Side-chain recognition between a minibinder and a Paenibacillus manganese transport regulator

The target was a manganese transport regulator from Paenibacillus, possibly represented here by a single domain.

Target sequence: MTLTPVMEEDHLKQIYVLSRSTGCVRVSDVAAALSVHLSTVSKMALKLRECGYVIYEKYGQIASTYAGLRMGKQLLGKHRTLVSLLRHAGVPEAQACKEAERLEHYISWESASRLEALLGMLEENAAQDAPRKQENGYAGKLDRAR

Its site combined a helix and loop spanning Tyr16 to Cys24, strands bearing Ile55, Glu57 and Gln61 to Ser64, and, just past Thr65, a helix presenting Tyr66, Leu69, Arg70 and Lys73. A minibinder of 67 residues faced this surface with its first two helices.

Starting binder sequence: SESERIVREIDQLQRIIFKNRGKMSEEKQAMLRELIQEAVEAEEEGNYAEAKKLLRRIVKVLEEKDD

Predicted structure:
Amino acid sequence: MTLTPVMEEDHLKQIYVLSRSTGCVRVSDVAAALSVHLSTVSKMALKLRECGYVIYEKYGQIASTYAGLRMGKQLLGKHRTLVSLLRHAGVPEAQACKEAERLEHYISWESASRLEALLGMLEENAAQDAPRKQENGYAGKLDRAR
Amino acid sequence: SESERIVREIDQLQRIIFKNRGKMSEEKQAMLRELIQEAVEAEEEGNYAEAKKLLRRIVKVLEEKDD
Repeated sequence: MTLTPVMEEDHLKQIYVLSRSTGCVRVSDVAAALSVHLSTVSKMALKLRECGYVIYEKYGQIASTYAGLRMGKQLLGKHRTLVSLLRHAGVPEAQACKEAERLEHYISWESASRLEALLGMLEENAAQDAPRKQENGYAGKLDRAR
Repeated sequence: SESERIVREIDQLQRIIFKNRGKMSEEKQAMLRELIQEAVEAEEEGNYAEAKKLLRRIVKVLEEKDD
């Protein structure tokens, strides 16, 4: 099953973040981080377990499977890319984080990869003088293999 | 496939580590967690030789007993 609903992605990302240092996380810690009831996290953990993303014992702790670790890392990366792009566009950090949290659920993995590449080019250009051979770098002919 | 076998072994070891976490020192748990993370990264990069080496280390650490 592909993880597409907003709540599942937010839970998996948060489980990944909170469990990186200790290998697992308590339901109560996830509930506090997401500002939701414990029962909401428990139900979601069971669903994520059924989908193969977590290891979970009721009343206990949550750990990520291989698929959960990979998906959690990817979700956090997509979030960070969107925040950085919004910040480069002049959006204040707090607003950038909020908007990124909404946007990331609707950005495909392929688009996220391309946005990360765009971010790299923006950061490279910001670290240098203006491009020397830019001329028509944006609307130019085929300098970039269009 | 070799990737699929490595993934299944990672998941099996994760379940063993999780089930036995209360019977292991925090140092042993931290070591196993790091080895799992390295194995996942090695598999993601297609470095299956390194992933298998890491999995063998995880098994040895789990089999080291004591107490």

All structures and binding effects described here were computed, and none was measured. Each variant carried one substitution in the binder and was compared with the current lead, initially the starting design.

(1) Val7→Met was predicted to diminish binding sharply. Val7, in the first helix, had packed against target Tyr66, whereas the methionine variant had no reliable modelled pose. A longer side chain may have fitted poorly, but no contacts were available to confirm this.

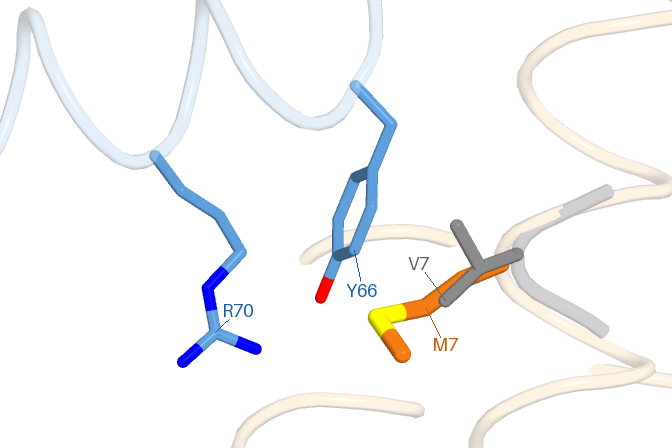
Binder Val7→Met near target Tyr66 and Arg70, with the old side chain gray, the new one orange and target residues blue. The close-ups each come from a single predicted structure, whose polar contacts are dashed; the description keeps to bonds found in a majority of the models.

(2) With Asp11→Ala, the binder was far less likely to bind, by the model. Asp11, also in the first helix, had made a hydrogen bond to the backbone of target Tyr66. A methyl side chain cannot form that bond, which may explain why no dependable pose emerged.

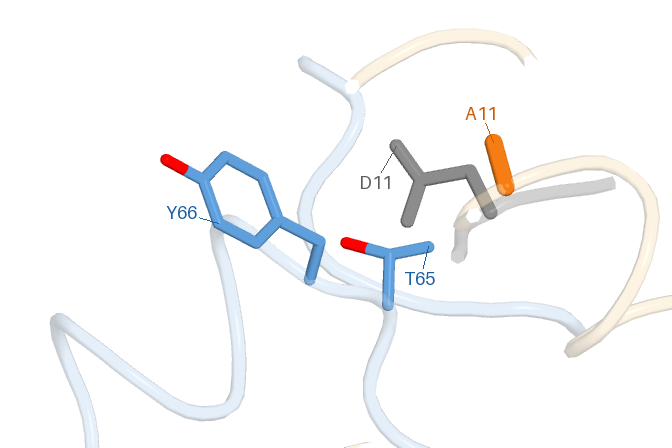
Binder Asp11→Ala beside target Thr65 and Tyr66.

(3) Glu43→Trp ranked much lower. From the second helix, Glu43 had both hydrogen-bonded to target Tyr66 and packed against it. The variant could not be placed with confidence, suggesting that a bulky indole was a poor replacement for this polar partner.

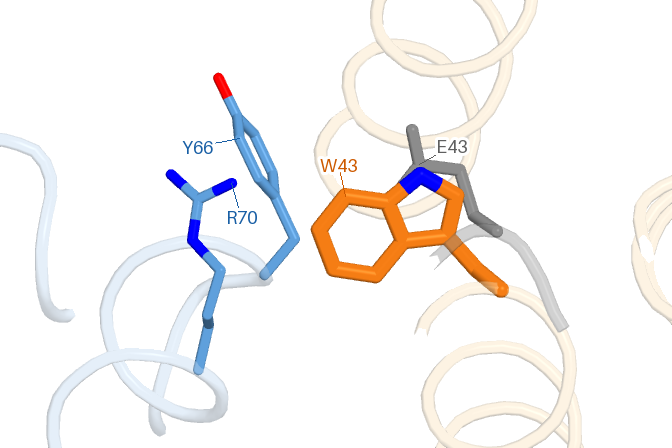
Binder Glu43→Trp with target Tyr66 and Arg70.

(4) Predicted affinity was far lower for Val40→Glu. Val40 had given target Tyr66 a nonpolar contact on the second helix. The variant's pose was uncertain, although the cost of shielding a carboxylate from water was a plausible cause.

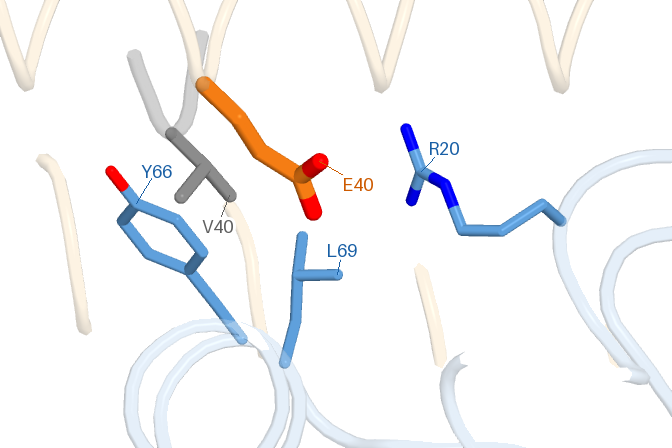
Binder Val40→Glu among target Arg20, Tyr66 and Leu69.

(5) Arg21→Val was predicted to boost binding and became the current lead. This first-helix position exchanged a hydrogen bond to target Gln61 for packing against target Cys24. Binder Phe18 also reached target Ile62, and binder Gln29 met target Thr22, while binder Arg33 left target Ser21 and bonded to the backbone of Ser19. A compact nonpolar group may have let this end of the binder settle more closely.

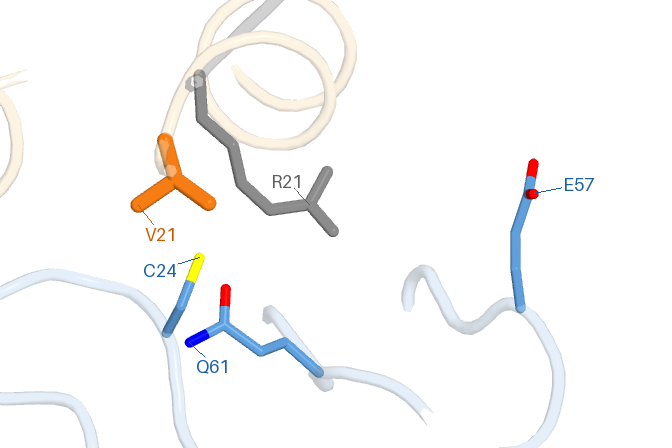
Binder Arg21→Val with target Cys24, Glu57 and Gln61.

(6) Val7→Phe left the binder much less likely to bind, by the model. Valine's contact with target Tyr66 gave way to an unresolved pose. Aromatic rings can pack well together, but nothing indicated that these two did.

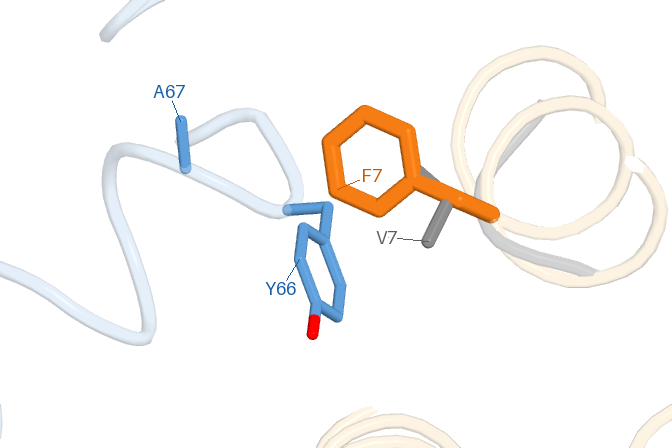
Binder Val7→Phe, overlaid on the earlier design's pose, near target Tyr66 and Ala67.

(7) For Asp11→Tyr, predicted affinity fell steeply, and no trustworthy pose was found. Tyrosine can form hydrogen bonds, but its hydroxyl lies beyond a rigid ring, probably too far out to replace aspartate at the backbone of target Tyr66.

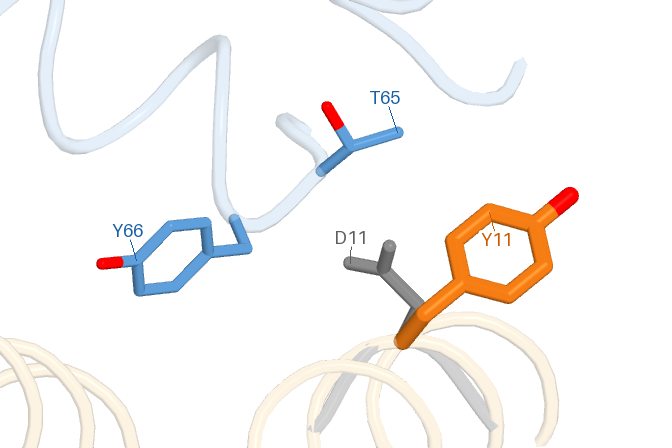
Binder Asp11→Tyr, superimposed on the earlier design's pose, beside target Thr65 and Tyr66.

(8) Glu43→Asn ranked higher and was carried forward with Val21. The shorter, neutral side chain kept both the hydrogen bond and the packing with target Tyr66, and neighboring binder Glu44 gained the same two interactions. Binder Gln29 lost target Thr22, and binder Arg33 lost target Ser19 and Arg20. A closer fit around the tyrosine may have outweighed those losses.

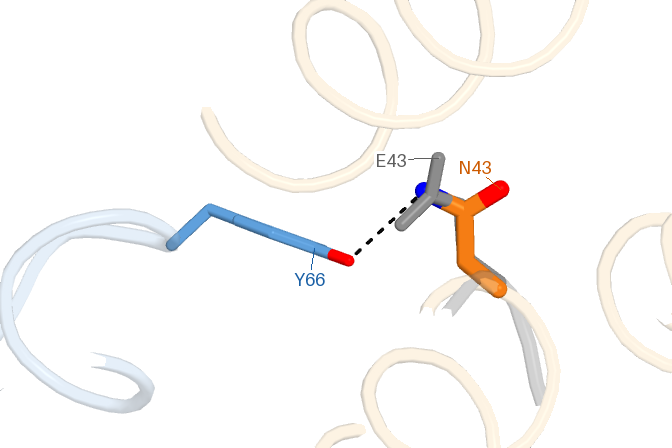
Binder Glu43→Asn against target Tyr66.

(9) Glu44→Lys was predicted to diminish binding greatly. On the second helix, Glu44 had engaged target Tyr66 and formed a salt bridge with target Arg70, against which it also packed. Lysine held no persistent target contact, and the binder shifted position. Repulsion from target Arg70 and nearby Lys73 was a likely contributor.

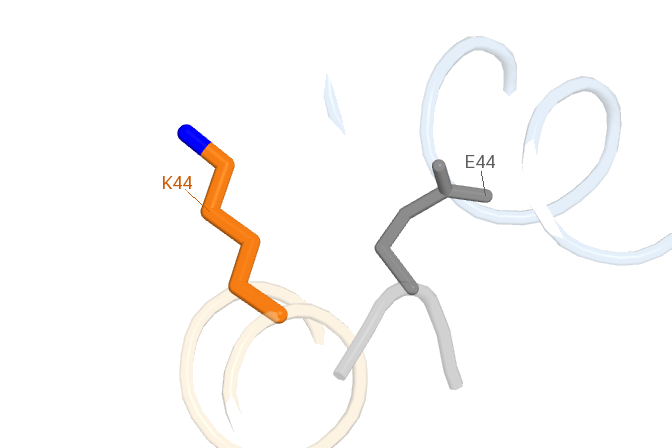
Binder Glu44→Lys, with the old binder laid onto the new pose and no target residue near enough to draw.

(10) Asp11→Tyr, now made in the lead containing Asn43, ranked far lower. Once more, a complex with a hydrogen bond to the backbone of target Tyr66 gave way to one that could not be modelled reliably. The change at position 43 had apparently made the ring no easier to accommodate.

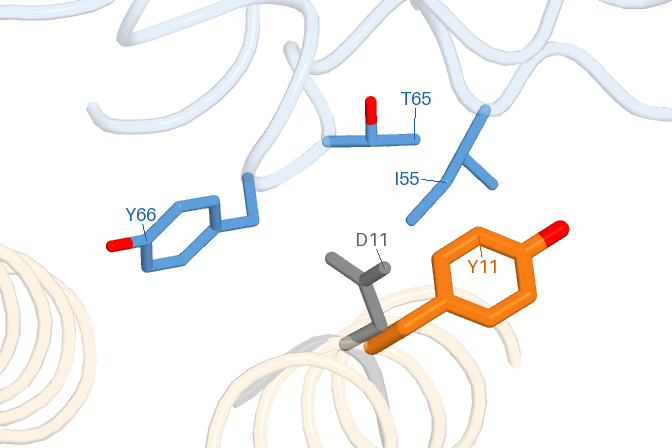
Binder Asp11→Tyr with target Ile55, Thr65 and Tyr66.

(11) By the model, Asp11→Arg made binding much less likely, and it yielded no secure pose. Aspartate accepts hydrogen bonds, whereas arginine's side chain donates them. That reversal, together with the added length and positive charge, probably suited the backbone of target Tyr66 poorly.

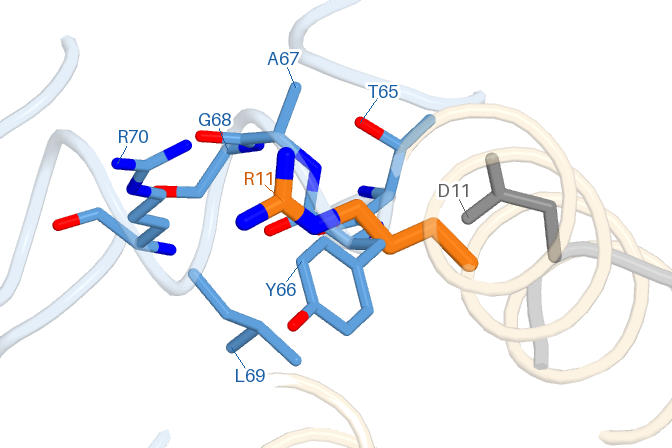
Binder Asp11→Arg, overlaid on the earlier design's pose, along target Thr65 to Arg70.

(12) Gln14→Phe gave a much lower predicted affinity. Gln14, in the first helix, had hydrogen-bonded to the backbone of target Ser64, while phenylalanine packed against target Thr65 and Leu69 instead. The new packing apparently could not compensate for leaving a backbone group without its polar partner.

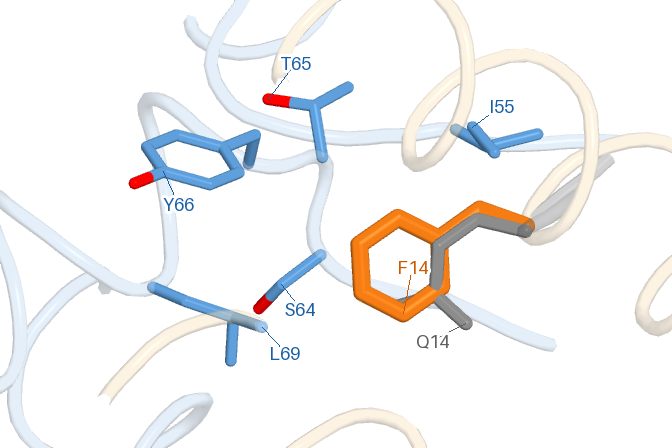
Binder Gln14→Phe among target Ile55, Ser64, Thr65, Tyr66 and Leu69.

(13) Val7→Leu ranked far below the current lead. Leucine adds only one carbon and moves the branch point outward, yet the pose in which valine touched target Tyr66 was no longer predicted with confidence. Being nonpolar was evidently not sufficient here.

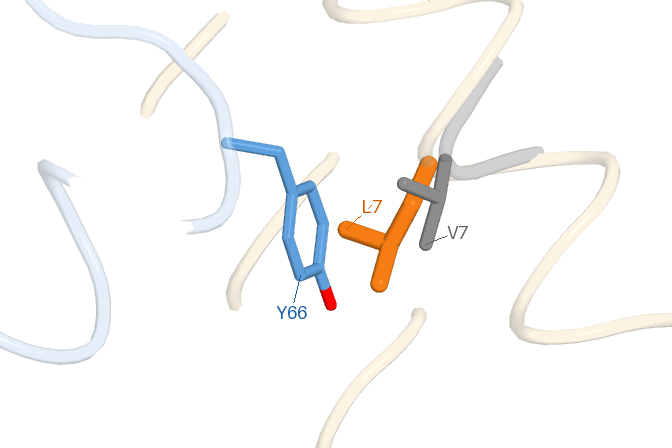
Binder Val7→Leu, laid onto the earlier design's pose, next to target Tyr66.

(14) Val7→Lys left predicted affinity about the same and was not adopted. Lysine packed against target Tyr66 as valine had, perhaps using its methylene chain while its charged tip stayed in water. Size alone therefore could not account for the results with methionine, phenylalanine and leucine, which the contacts left unexplained.

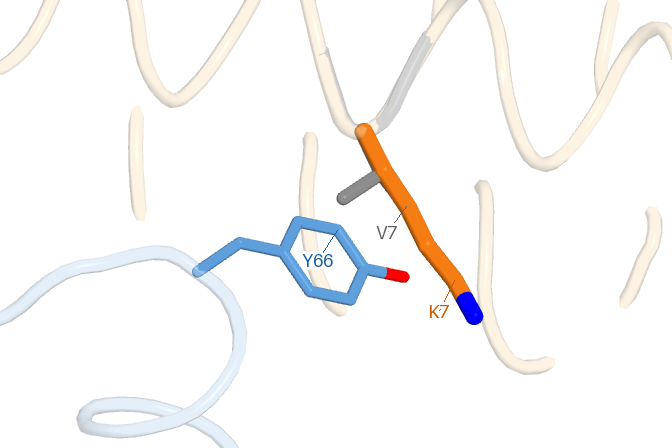
Binder Val7→Lys alongside target Tyr66.

(15) A large loss of binding was predicted for Asp11→Leu, whose pose remained in doubt. Leucine resembles aspartate in outline but cannot hydrogen-bond through its side chain to the backbone of target Tyr66. This pointed to a need for polarity as well as fit.

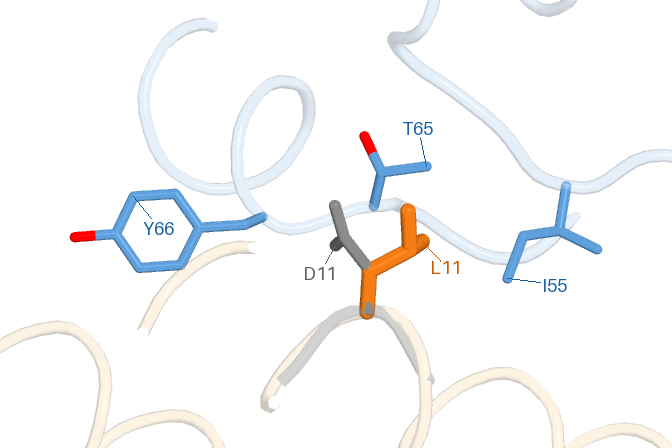
Binder Asp11→Leu, superimposed on the earlier design's pose, near target Ile55, Thr65 and Tyr66.

(16) Glu44→Asn ranked about level with the current lead, which was retained. The salt bridge to target Arg70 disappeared, but asparagine still packed on that residue and hydrogen-bonded to target Tyr66, with a backbone bond as well. Binder Gln29 regained target Thr22, and binder Arg33 regained target Ser19 and Arg20. The negative charge thus appeared dispensable when other contacts took its place.

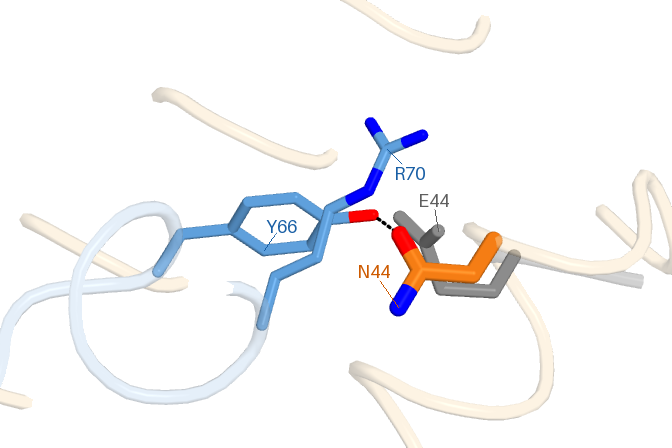
Binder Glu44→Asn with target Tyr66 and Arg70.

(17) With Asp11→Gln, the binder was about as likely to bind, by the model, and the lead stayed unchanged. Glutamine packed on target Tyr66 without making aspartate's backbone hydrogen bond, but binder Gln14 gained a bond to that backbone and packed on target Thr65. Binder Gln29 met target Thr22, while binder Arg15 lost target Ile55. A flexible, neutral amide seemed to let a neighbor take over the bond.

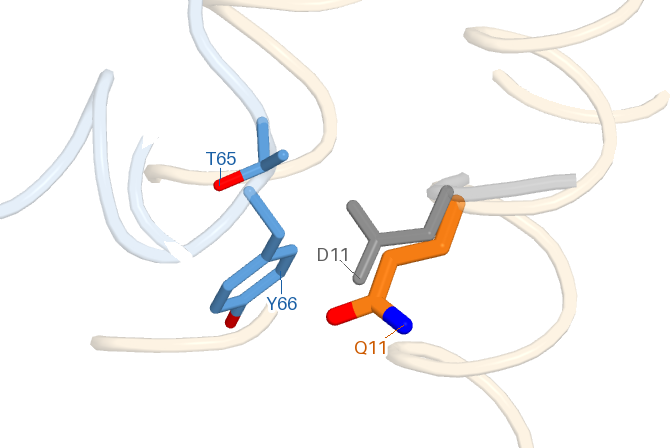
Binder Asp11→Gln beside target Thr65 and Tyr66.

(18) Predicted affinity was higher with Glu41→Asp, which became the current lead. Both acids formed a salt bridge from the second helix to target Lys73. Farther along the interface, binder Arg33 gained hydrogen bonds to the backbones of target Ser19 and Thr22 and packed on target Arg20. The shorter side chain may have adjusted how the helix sat, since the local contact alone did not explain the gain.

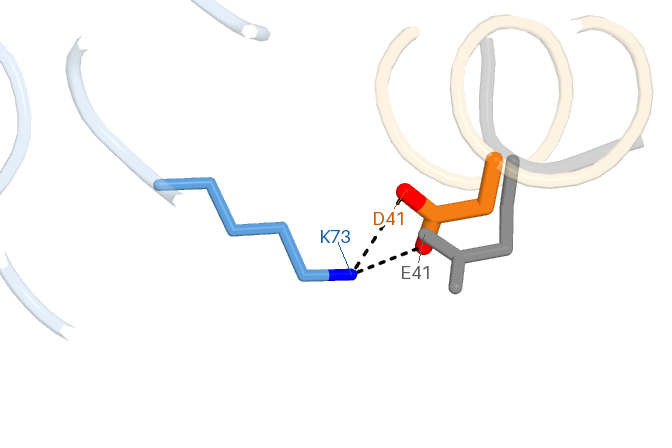
Binder Glu41→Asp facing target Lys73.

The best design overall carried Arg21→Val + Glu43→Asn + Glu41→Asp. It ranked far higher than the starting design, and its interface was predicted with confidence.

Final binder sequence: SESERIVREIDQLQRIIFKNVGKMSEEKQAMLRELIQEAVDANEEGNYAEAKKLLRRIVKVLEEKDD

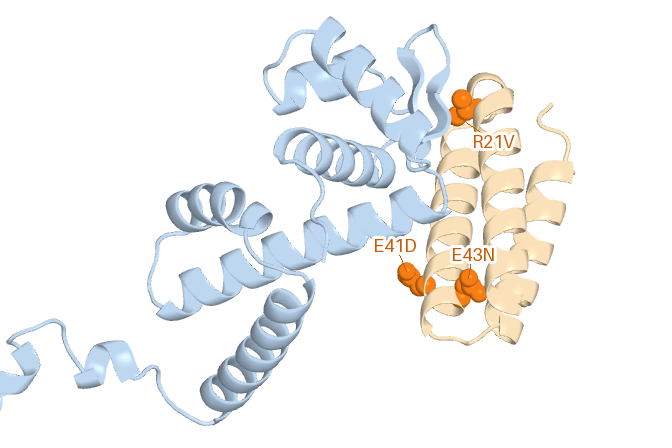
The whole final complex, with the target pale blue, the binder pale orange and side chains that differ from the start shown as orange spheres.

The predictions favored a binder built around target Tyr66. Binder Val7, Ile10 and Val40 supplied nonpolar packing, while Asn43 and Glu44 both packed against it and hydrogen-bonded to it. Binder Asp11 and Gln14 provided polar partners for the backbones of target Tyr66 and Ser64. Lysine at position 7, glutamine at 11 and asparagine at 44 were tolerated without clear benefit.

Around that center, the predictions favored compact valine at binder position 21 and a short acid at 41, opposite target Lys73. Binder Phe18 covered the target strands at Ile55, Glu57 and Gln61 to Ala63, with Arg15 also on Ile55. Binder Gln29, Arg33, Glu34 and Gln37 engaged the target segment from Tyr16 to Gly23, including a salt bridge between Glu34 and target Arg20. These supporting residues, like Ile10, were never substituted, so their individual importance remained unknown.

The predictions argued against aromatic side chains at binder positions 7, 11, 14 and 43, methionine or leucine at 7, and alanine, leucine or arginine at 11. They also disfavored glutamate at 40 and lysine at 44. Every predicted gain came from a shorter side chain that preserved an existing interaction or found a new partner nearby.